# Mutations in a minibinder against the [NiFe]-hydrogenase assembly chaperone HybE

Target, HybE from Pseudomonadota: MSDKAPTSWQFDPASALMQRCSAMSEGLPVNPALTAEVCWCVKERGDWLAGGIAPGFVRIFLLPGGGELWGDIPLGQQRYLALGSMDWRFVAAHDSELGDYQYVDLVQPISQVLGMAAARLLVGDARLALGLGAPVAVVGDEPRQPVSRRGFLRALSGRR

Starting binder: MSEVEEFFRRLEGASREEQVELLKEELRRRFGVSEEEFEELERRLGKNFYYELLFLFRKNQILGRASRSDILDEAVARRERRQ

Predicted structure:
């Protein structure tokens, strides 16, 4: 059991994270309008950041990849990471299948999120706020997600 | 189109610094926040405060909440609790 989860993710952990999101919601207040989805997962400075949705949360995850962004802290402790010109308060946690991870909850209480469309916007906006994968072009790029999020982000190119 | 969609449209394509200026314009319009108040907040809380404030503003627009308390006062309180 101690070797079930890697101490460092060499490959994109998105599928593994996706499989755990419902279990991570156990014991939390749940919003039945939300279902499990990993919206993005990127390698940043050798570690993995991901945005995920589940019935119990809308979260940013940090998973170790052997890089410089991950730093061990005791379970339940918090630390600040400077990302995208903001300081983000990550909480240390453990999952029996994923191993150690850290997370930021983007919304409390979870009932404030009306549904998946809003949750996806929160997670997508957080990706930009973290300084990760701003739209590849400032204008007109083909969206990876349904067009609504990119449509929201595009309007300012025409300011007067 | 909603006021939220219109504001987000204005943010699209803007740099992070330009987005901060758009945020300040919007907060002046909605809540009457003066330039002096912004300068005092920056002096007290640091320049990165604006990026956190922008994120909270956008988050609250997505969640349908737009009061001064949900946005500005909460951002100040969160920043002060960091200490």
């Amino acid at each position: 059991m101690s070797d079930k989860a890697p101490t460092s993710w060499q490959f994109d952990p998105a599928s593994a994270l996706m499989q755990r999101c419902s279990a991570m919601s156990e014991g939390l207040p749940v919003n039945p309008a939300l279902t499990a989805e990993v919206c993005w997962c990127v390698k940043e400075r050798g570690d993995w950041l991901a945005g995920g949705i589940a019935p119990g949360f809308v979260r940013i995850f940090l998973l170790p990849g052997g890089g410089e962004l991950w730093g061990d802290i005791p379970l339940g402790q918090q630390r600040y990471l400077a990302l995208g010109s903001m300081d983000w308060r990550f909480v240390a946690a453990h999952d029996s299948e994923l191993g150690d991870y850290q997370y930021v909850d983007l919304v409390q209480p979870i009932s404030q999120v009306l549904g998946m469309a809003a949750a996806r916007l929160l997670v997508g906006d957080a990706r930009l706020a973290l300084g990760l994968g701003a739209p590849v072009a400032v204008v007109g790029d083909e969206p990876r997600q349904p067009v609504s999020r990119r449509g929201f982000l595009r309007a300012l190119s025409g300011r007067r | 189109m909603s006021e939220v969609e219109e504001f987000f449209r204005r943010l699209e394509g803007a740099s992070r610094e330009e987005q901060v200026e758009l945020l300040k314009e919007e907060l002046r319009r909605r809540f009457g926040v003066s330039e002096e108040e912004f300068e005092e907040l920056e002096r007290r809380l640091g320049k990165n405060f604006y990026y956190e404030l922008l994120f909270l503003f956008r988050k609250n627009q997505i969640l349908g909440r737009a009061s001064r308390s949900d946005i500005l006062d909460e951002a100040v309180a969160r920043r002060e609790r960091r200490q």

All structures and outcomes here come from computation rather than measurement.

## E5Q and R16K

The E5Q/R16K variant is predicted to bind far more weakly than the starting design, which remains the lead. Binder E5, in helix 1, has no stable contact with HybE, whereas R16, in helix 2, hydrogen-bonds to the backbone of target G84. Lysine keeps the charge but may miss that bond without arginine's longer reach. The variant has no reliable pose in which to check this.

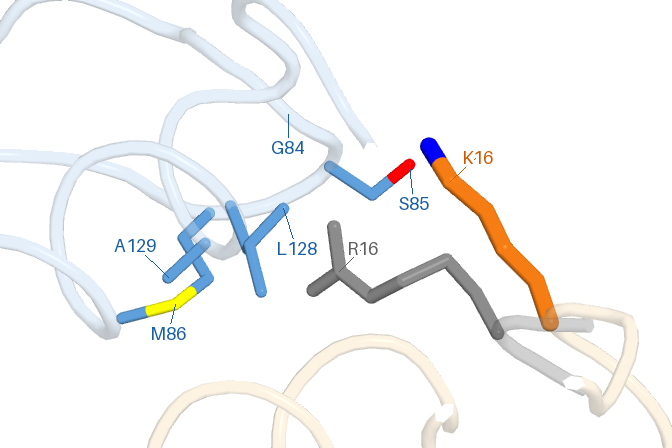
R16K is overlaid on the earlier pose near target G84, S85 and M86, with the old side chain gray, the new one orange and target residues blue. Throughout, dashed lines are the polar contacts of just the one model drawn; the text follows the consensus of the predictions, so the two can differ.

## Y51F, E52Q and I62G

Set against the current lead, Y51F/E52Q/I62G is computed to be much worse and is dropped. All three sites lie in binder helix 4: Y51 rests on target S85, E52 on M86, and I62 on the helical residues A118, L121 and L122. Glycine removes a hydrophobic side chain and tends to destabilize helices, making it a plausible culprit, but no dependable complex emerges and the mutations are not tested separately.

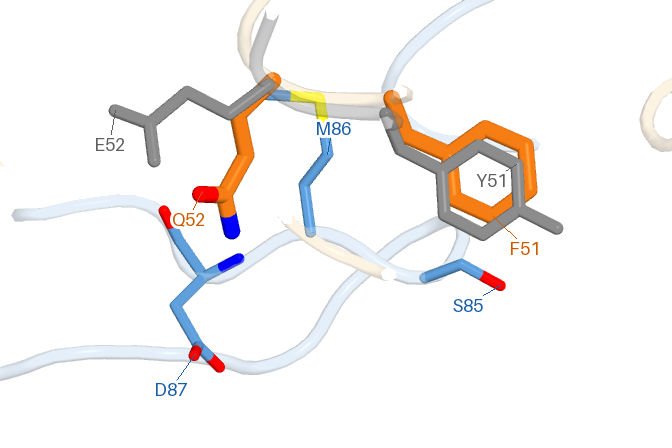
E52Q and Y51F are overlaid on the earlier pose beside target S85, M86 and D87.

## G13M and F55V

The G13M/F55V pair amounts to a large loss in predicted binding and is discarded. Binder G13 lies in a loop without lasting target contact, while F55, in helix 4, nestles among target M86, W88, L106, A126 and A129. The variant cannot be placed with confidence. Valine is probably too small to fill this hydrophobic site, although replacing a flexible loop glycine could also contribute.

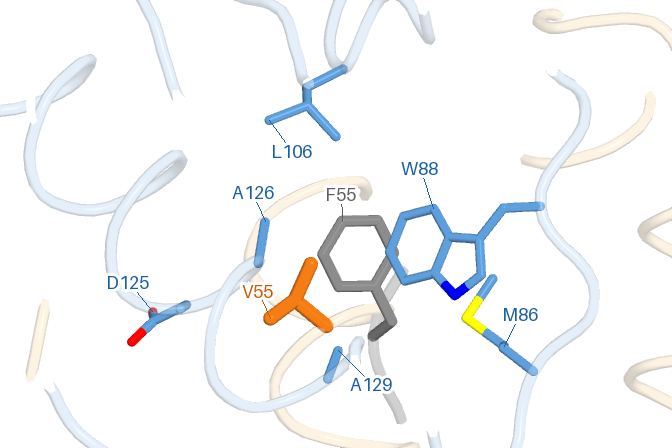
F55V is shown with target M86, W88, L106, A126 and A129.

## A14K and K59P

With A14K and K59P, modelled binding deteriorates sharply, so the lead stands. The binder's loop residue A14 does not engage HybE, but K59 hydrogen-bonds to the backbone of target L106 and lies against L122. Proline cannot donate that bond and may kink helix 4 amid its contact residues. This remains an inference, since the double mutant yields no trustworthy pose.

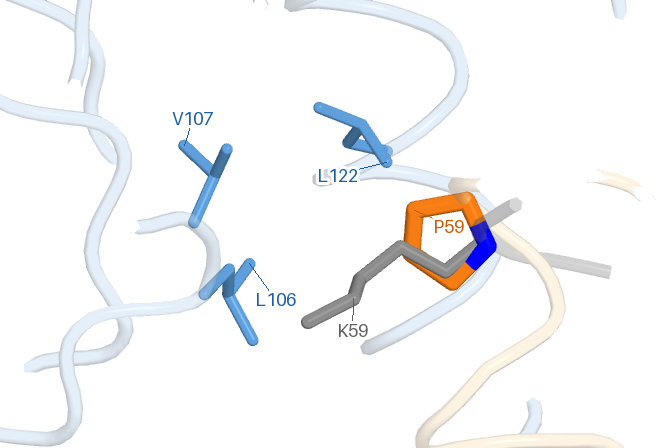
K59P is overlaid on the earlier pose near target L106, V107 and L122.

## F7M, R9M and R58Y

Introduced together, F7M, R9M and R58Y are a severe setback for predicted binding and are not kept. Binder F7 and R9, in helix 1, have no persistent target contacts, whereas R58 forms a salt bridge with target D125. Tyrosine lacks the charge for that pairing, which may explain why no convincing pose is found. The helix 1 mutations could also disturb the binder's fold.

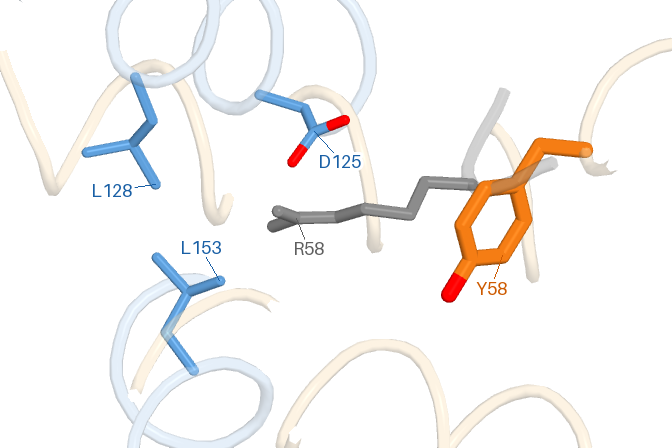
R58Y is overlaid on the earlier pose with target D125, L128 and L153.

## L11V

The verdict on L11V is poorer predicted binding, leaving the starting design in the lead. Neither side chain at this helix 1 position contacts HybE consistently, yet the pose shifts. Direct contacts do not explain the loss; the shorter, branched valine may alter the binder's internal packing.

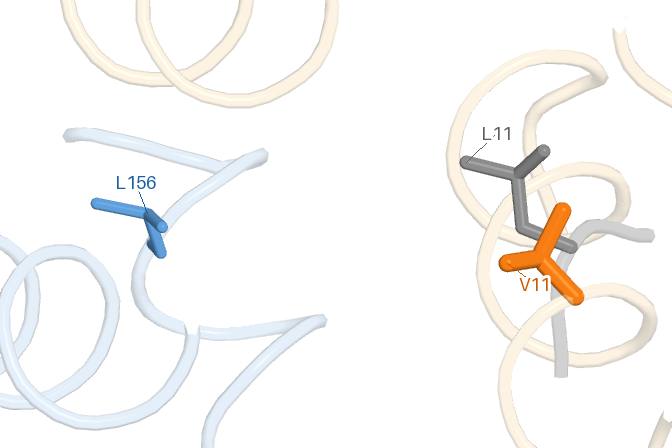
L11V is shown with target L156.

## N48G and Y51N

The N48G/Y51N variant is expected to bind more strongly than the starting design and becomes the current lead. In binder helix 4, N48 grazes target S85 and Y51 packs against it; afterwards G48 has no stable contact and N51 only brushes S85 and M86. The binder shifts, bringing its L63 against target L122 and loosening its E52 from M86. Smaller side chains may let the helix settle more favorably, though neither mutation can be credited alone.

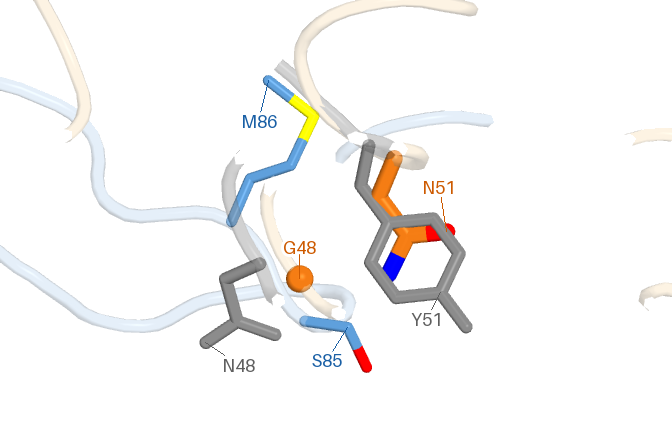
Y51N and N48G are shown beside target S85 and M86.

## E52A and R79A

Compared with the current lead, E52A/R79A is computed to be far better, and both mutations carry forward. Binder E52 only skims target M86 and D87, whereas A52 packs against M86. In binder helix 5, R79 lightly touches target D87, and A79 lightly touches S85 and M86. Removing two long, charged side chains plausibly allows a closer approach to the hydrophobic methionine.

In the shifted pose, the binder's G48 backbone hydrogen-bonds to target S85, and its N51 both packs against target L128 and bonds to that residue's backbone. In exchange, binder K59 loses its bond to target L106 and its packing on L122, and binder I62 leaves target A118.

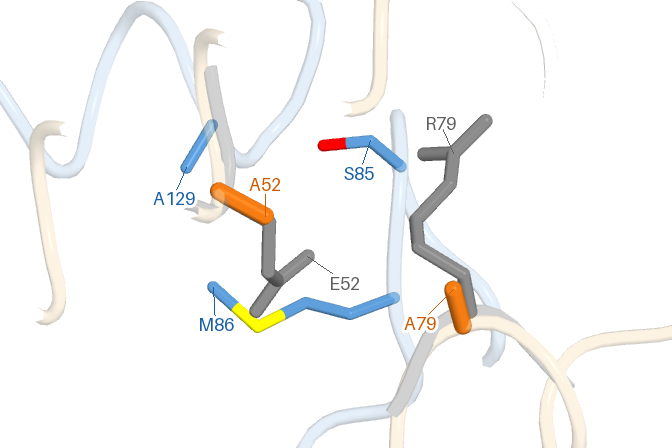
E52A and R79A are shown near target S85, M86 and A129, with the old binder overlaid on the new pose.

## N51L, R78Y and R82H

Together, N51L, R78Y and R82H represent a heavy loss in predicted binding and are rejected. In the lead, binder N51 contacts target L128 and A129. Binder R78 packs on target M86, forms a salt bridge with D87 and hydrogen-bonds to its backbone, while binder R82 lies along target A82, G84, S85 and M86, bonding to the G84 backbone. Tyrosine and histidine are unlikely to reproduce this helix 5 network, but without a credible pose the blame cannot be apportioned.

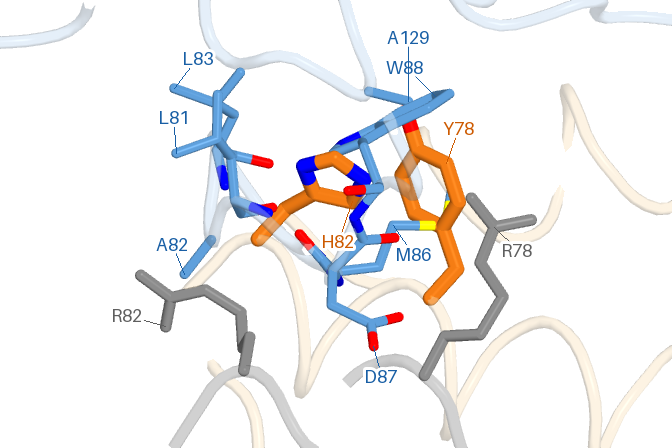
R82H and R78Y are overlaid on the earlier pose near target A82, M86, D87 and W88.

## N51P

With N51P, modelled binding stays about the same, and the lead retains asparagine. Proline keeps the packing on target L128 but gives up the hydrogen bond and the contact with A129. As the pose moves, the binder's F49 backbone bonds to target S85 and its L54 settles on target D125. The asparagine's bond thus appears dispensable, and proline may be tolerated because it sits near the start of the helix.

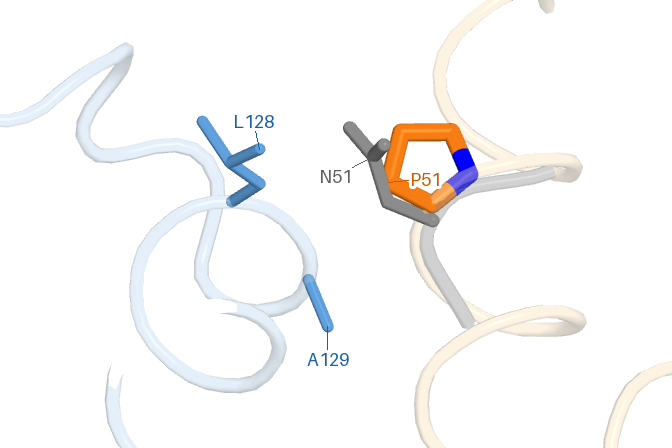
N51P is shown beside target L128 and A129, with the old binder overlaid on the new pose.

## A52Q and K59L

In this binder, A52Q and K59L are a major setback for expected binding, so neither is adopted. Binder Q52 adds target S85 to alanine's contact with M86, and L59 packs on target V107 and L122, where lysine only grazes L106 and L122. However, the pose shifts and binder R78 loses its salt bridge and backbone-to-backbone hydrogen bond with target D87. Extra bulk at position 52 may displace helix 5, though the leucine could share responsibility.

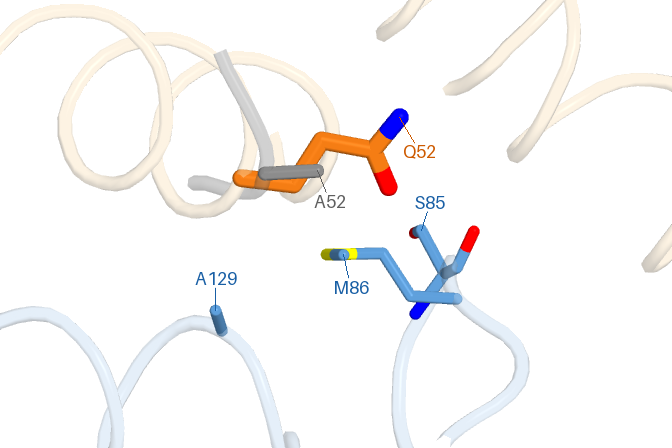
A52Q is shown with target S85, M86 and A129.

## A52L and L63Y

The result for A52L/L63Y is much poorer predicted binding, and the lead is unchanged. Binder L52 reaches target S85 as well as M86, while Y63 keeps leucine's contacts with target V107 and Q112 and adds a hydrogen bond to the Q108 backbone. In the altered pose, binder L54 meets target D125 and binder K59 regains its bond to target L106.

Against these gains, binder F55 and I62 lose target M86 and V113, respectively, and binder R78 again loses its backbone pairing with target D87. The recurrence suggests crowding at position 52, without clearing the tyrosine.

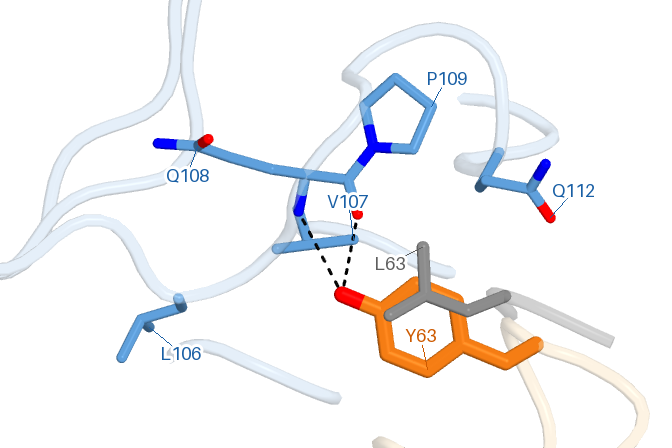
L63Y is shown with target V107, Q108 and Q112.

## G48E and K59R

The G48E/K59R variant is predicted to bind about as well as the current lead and does not replace it. Binder E48 packs against target S85 in place of glycine's backbone hydrogen bond, and R59 rests on target L106 and V107, going beyond lysine's glancing contacts. The pose shifts, bringing binder L54 onto target D125. The two mutations may each be neutral or may offset one another.

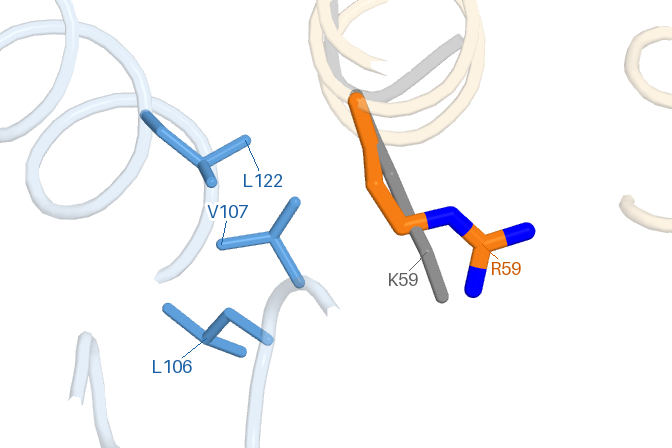
K59R is shown beside target L106, V107 and L122.

## L54F

Relative to the current lead, L54F is computed to be better and is carried forward. At this helix 4 position, both leucine and phenylalanine make only marginal contact with target D125. Meanwhile binder N51 loses its bond to target L128, and binder A52 and R82 lose their packing on target M86 and G84, respectively. These contacts do not account for the gain, which might instead reflect firmer packing within the binder.

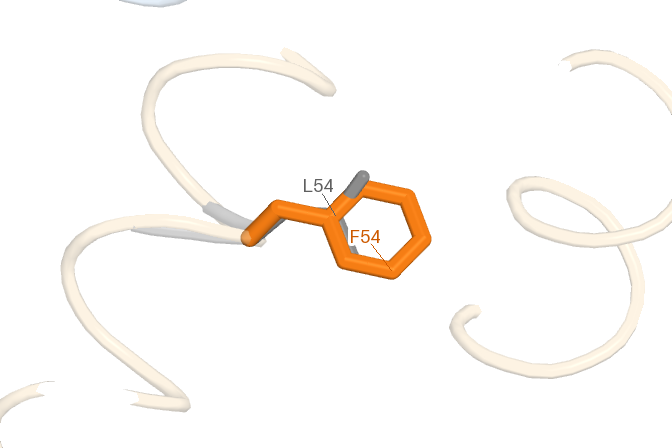
L54F is shown with no target residue close enough to be drawn.

## F57L, K59R and A66V

Combined, F57L, K59R and A66V are a gain for predicted binding, and all three are retained. Binder position 57, in helix 4, and position 66, in a loop, have no stable target contact before or after. Binder R59 packs on target L106, which lysine only brushes, and binder A52 recovers target M86 as F55 releases it. Arginine's broad side chain may suit this surface, but it brings no net gain alongside G48E, so the other two mutations may matter.

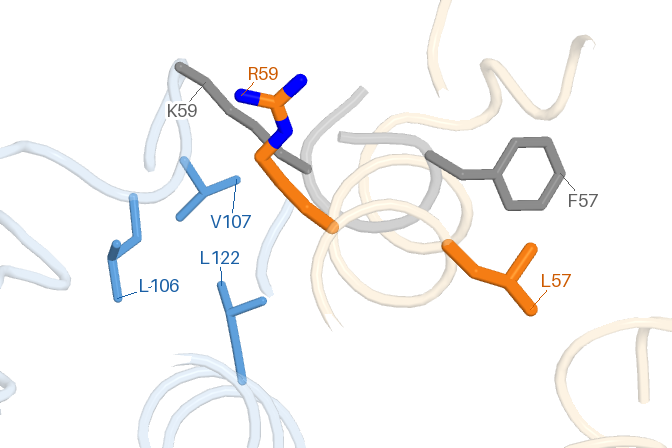
K59R and F57L are shown with target L106, V107 and L122.

## The resulting design

The best design overall carries N48G, Y51N, E52A, L54F, F57L, K59R, A66V and R79A. Its modelled interface is confident, and it is predicted to bind far better than the starting design.

Final binder: MSEVEEFFRRLEGASREEQVELLKEELRRRFGVSEEEFEELERRLGKGFYNALFFLLRRNQILGRVSRSDILDEAVARAERRQ

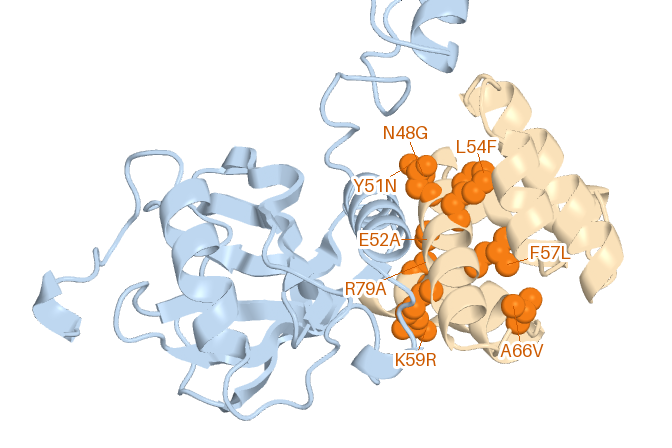
The final complex is shown with the target pale blue, the binder pale orange and the side chains that differ from the start as orange spheres.

## What HybE favors in a binder

The predictions favor a helix with a large aromatic residue at binder position 55, against target W88, L106, L122, A126 and A129, and an arginine at 58 to pair with target D125. Further along, the binder's aliphatic I62 covers target Q112, V113 and L122, its L63 covers V107 and Q112, and its R59 lies on L106.

Near target S85, M86 and L128, compact side chains appear preferable, particularly alanine at binder position 52 and asparagine or proline at 51, while position 48 accommodates glycine or glutamate. Helix 5 contributes arginines, with binder R78 and R81 forming salt bridges to target D87 and binder R82 bonding to the target G84 backbone.

The models argue against enlarging binder position 52, shrinking 55 or 62, placing proline at 59, or replacing the arginines at 58, 78 and 82, although each warning rests on combined mutations. Single mutations show that residues with little or no target contact also count: predicted binding favors phenylalanine over leucine at binder position 54, and leucine over valine at 11.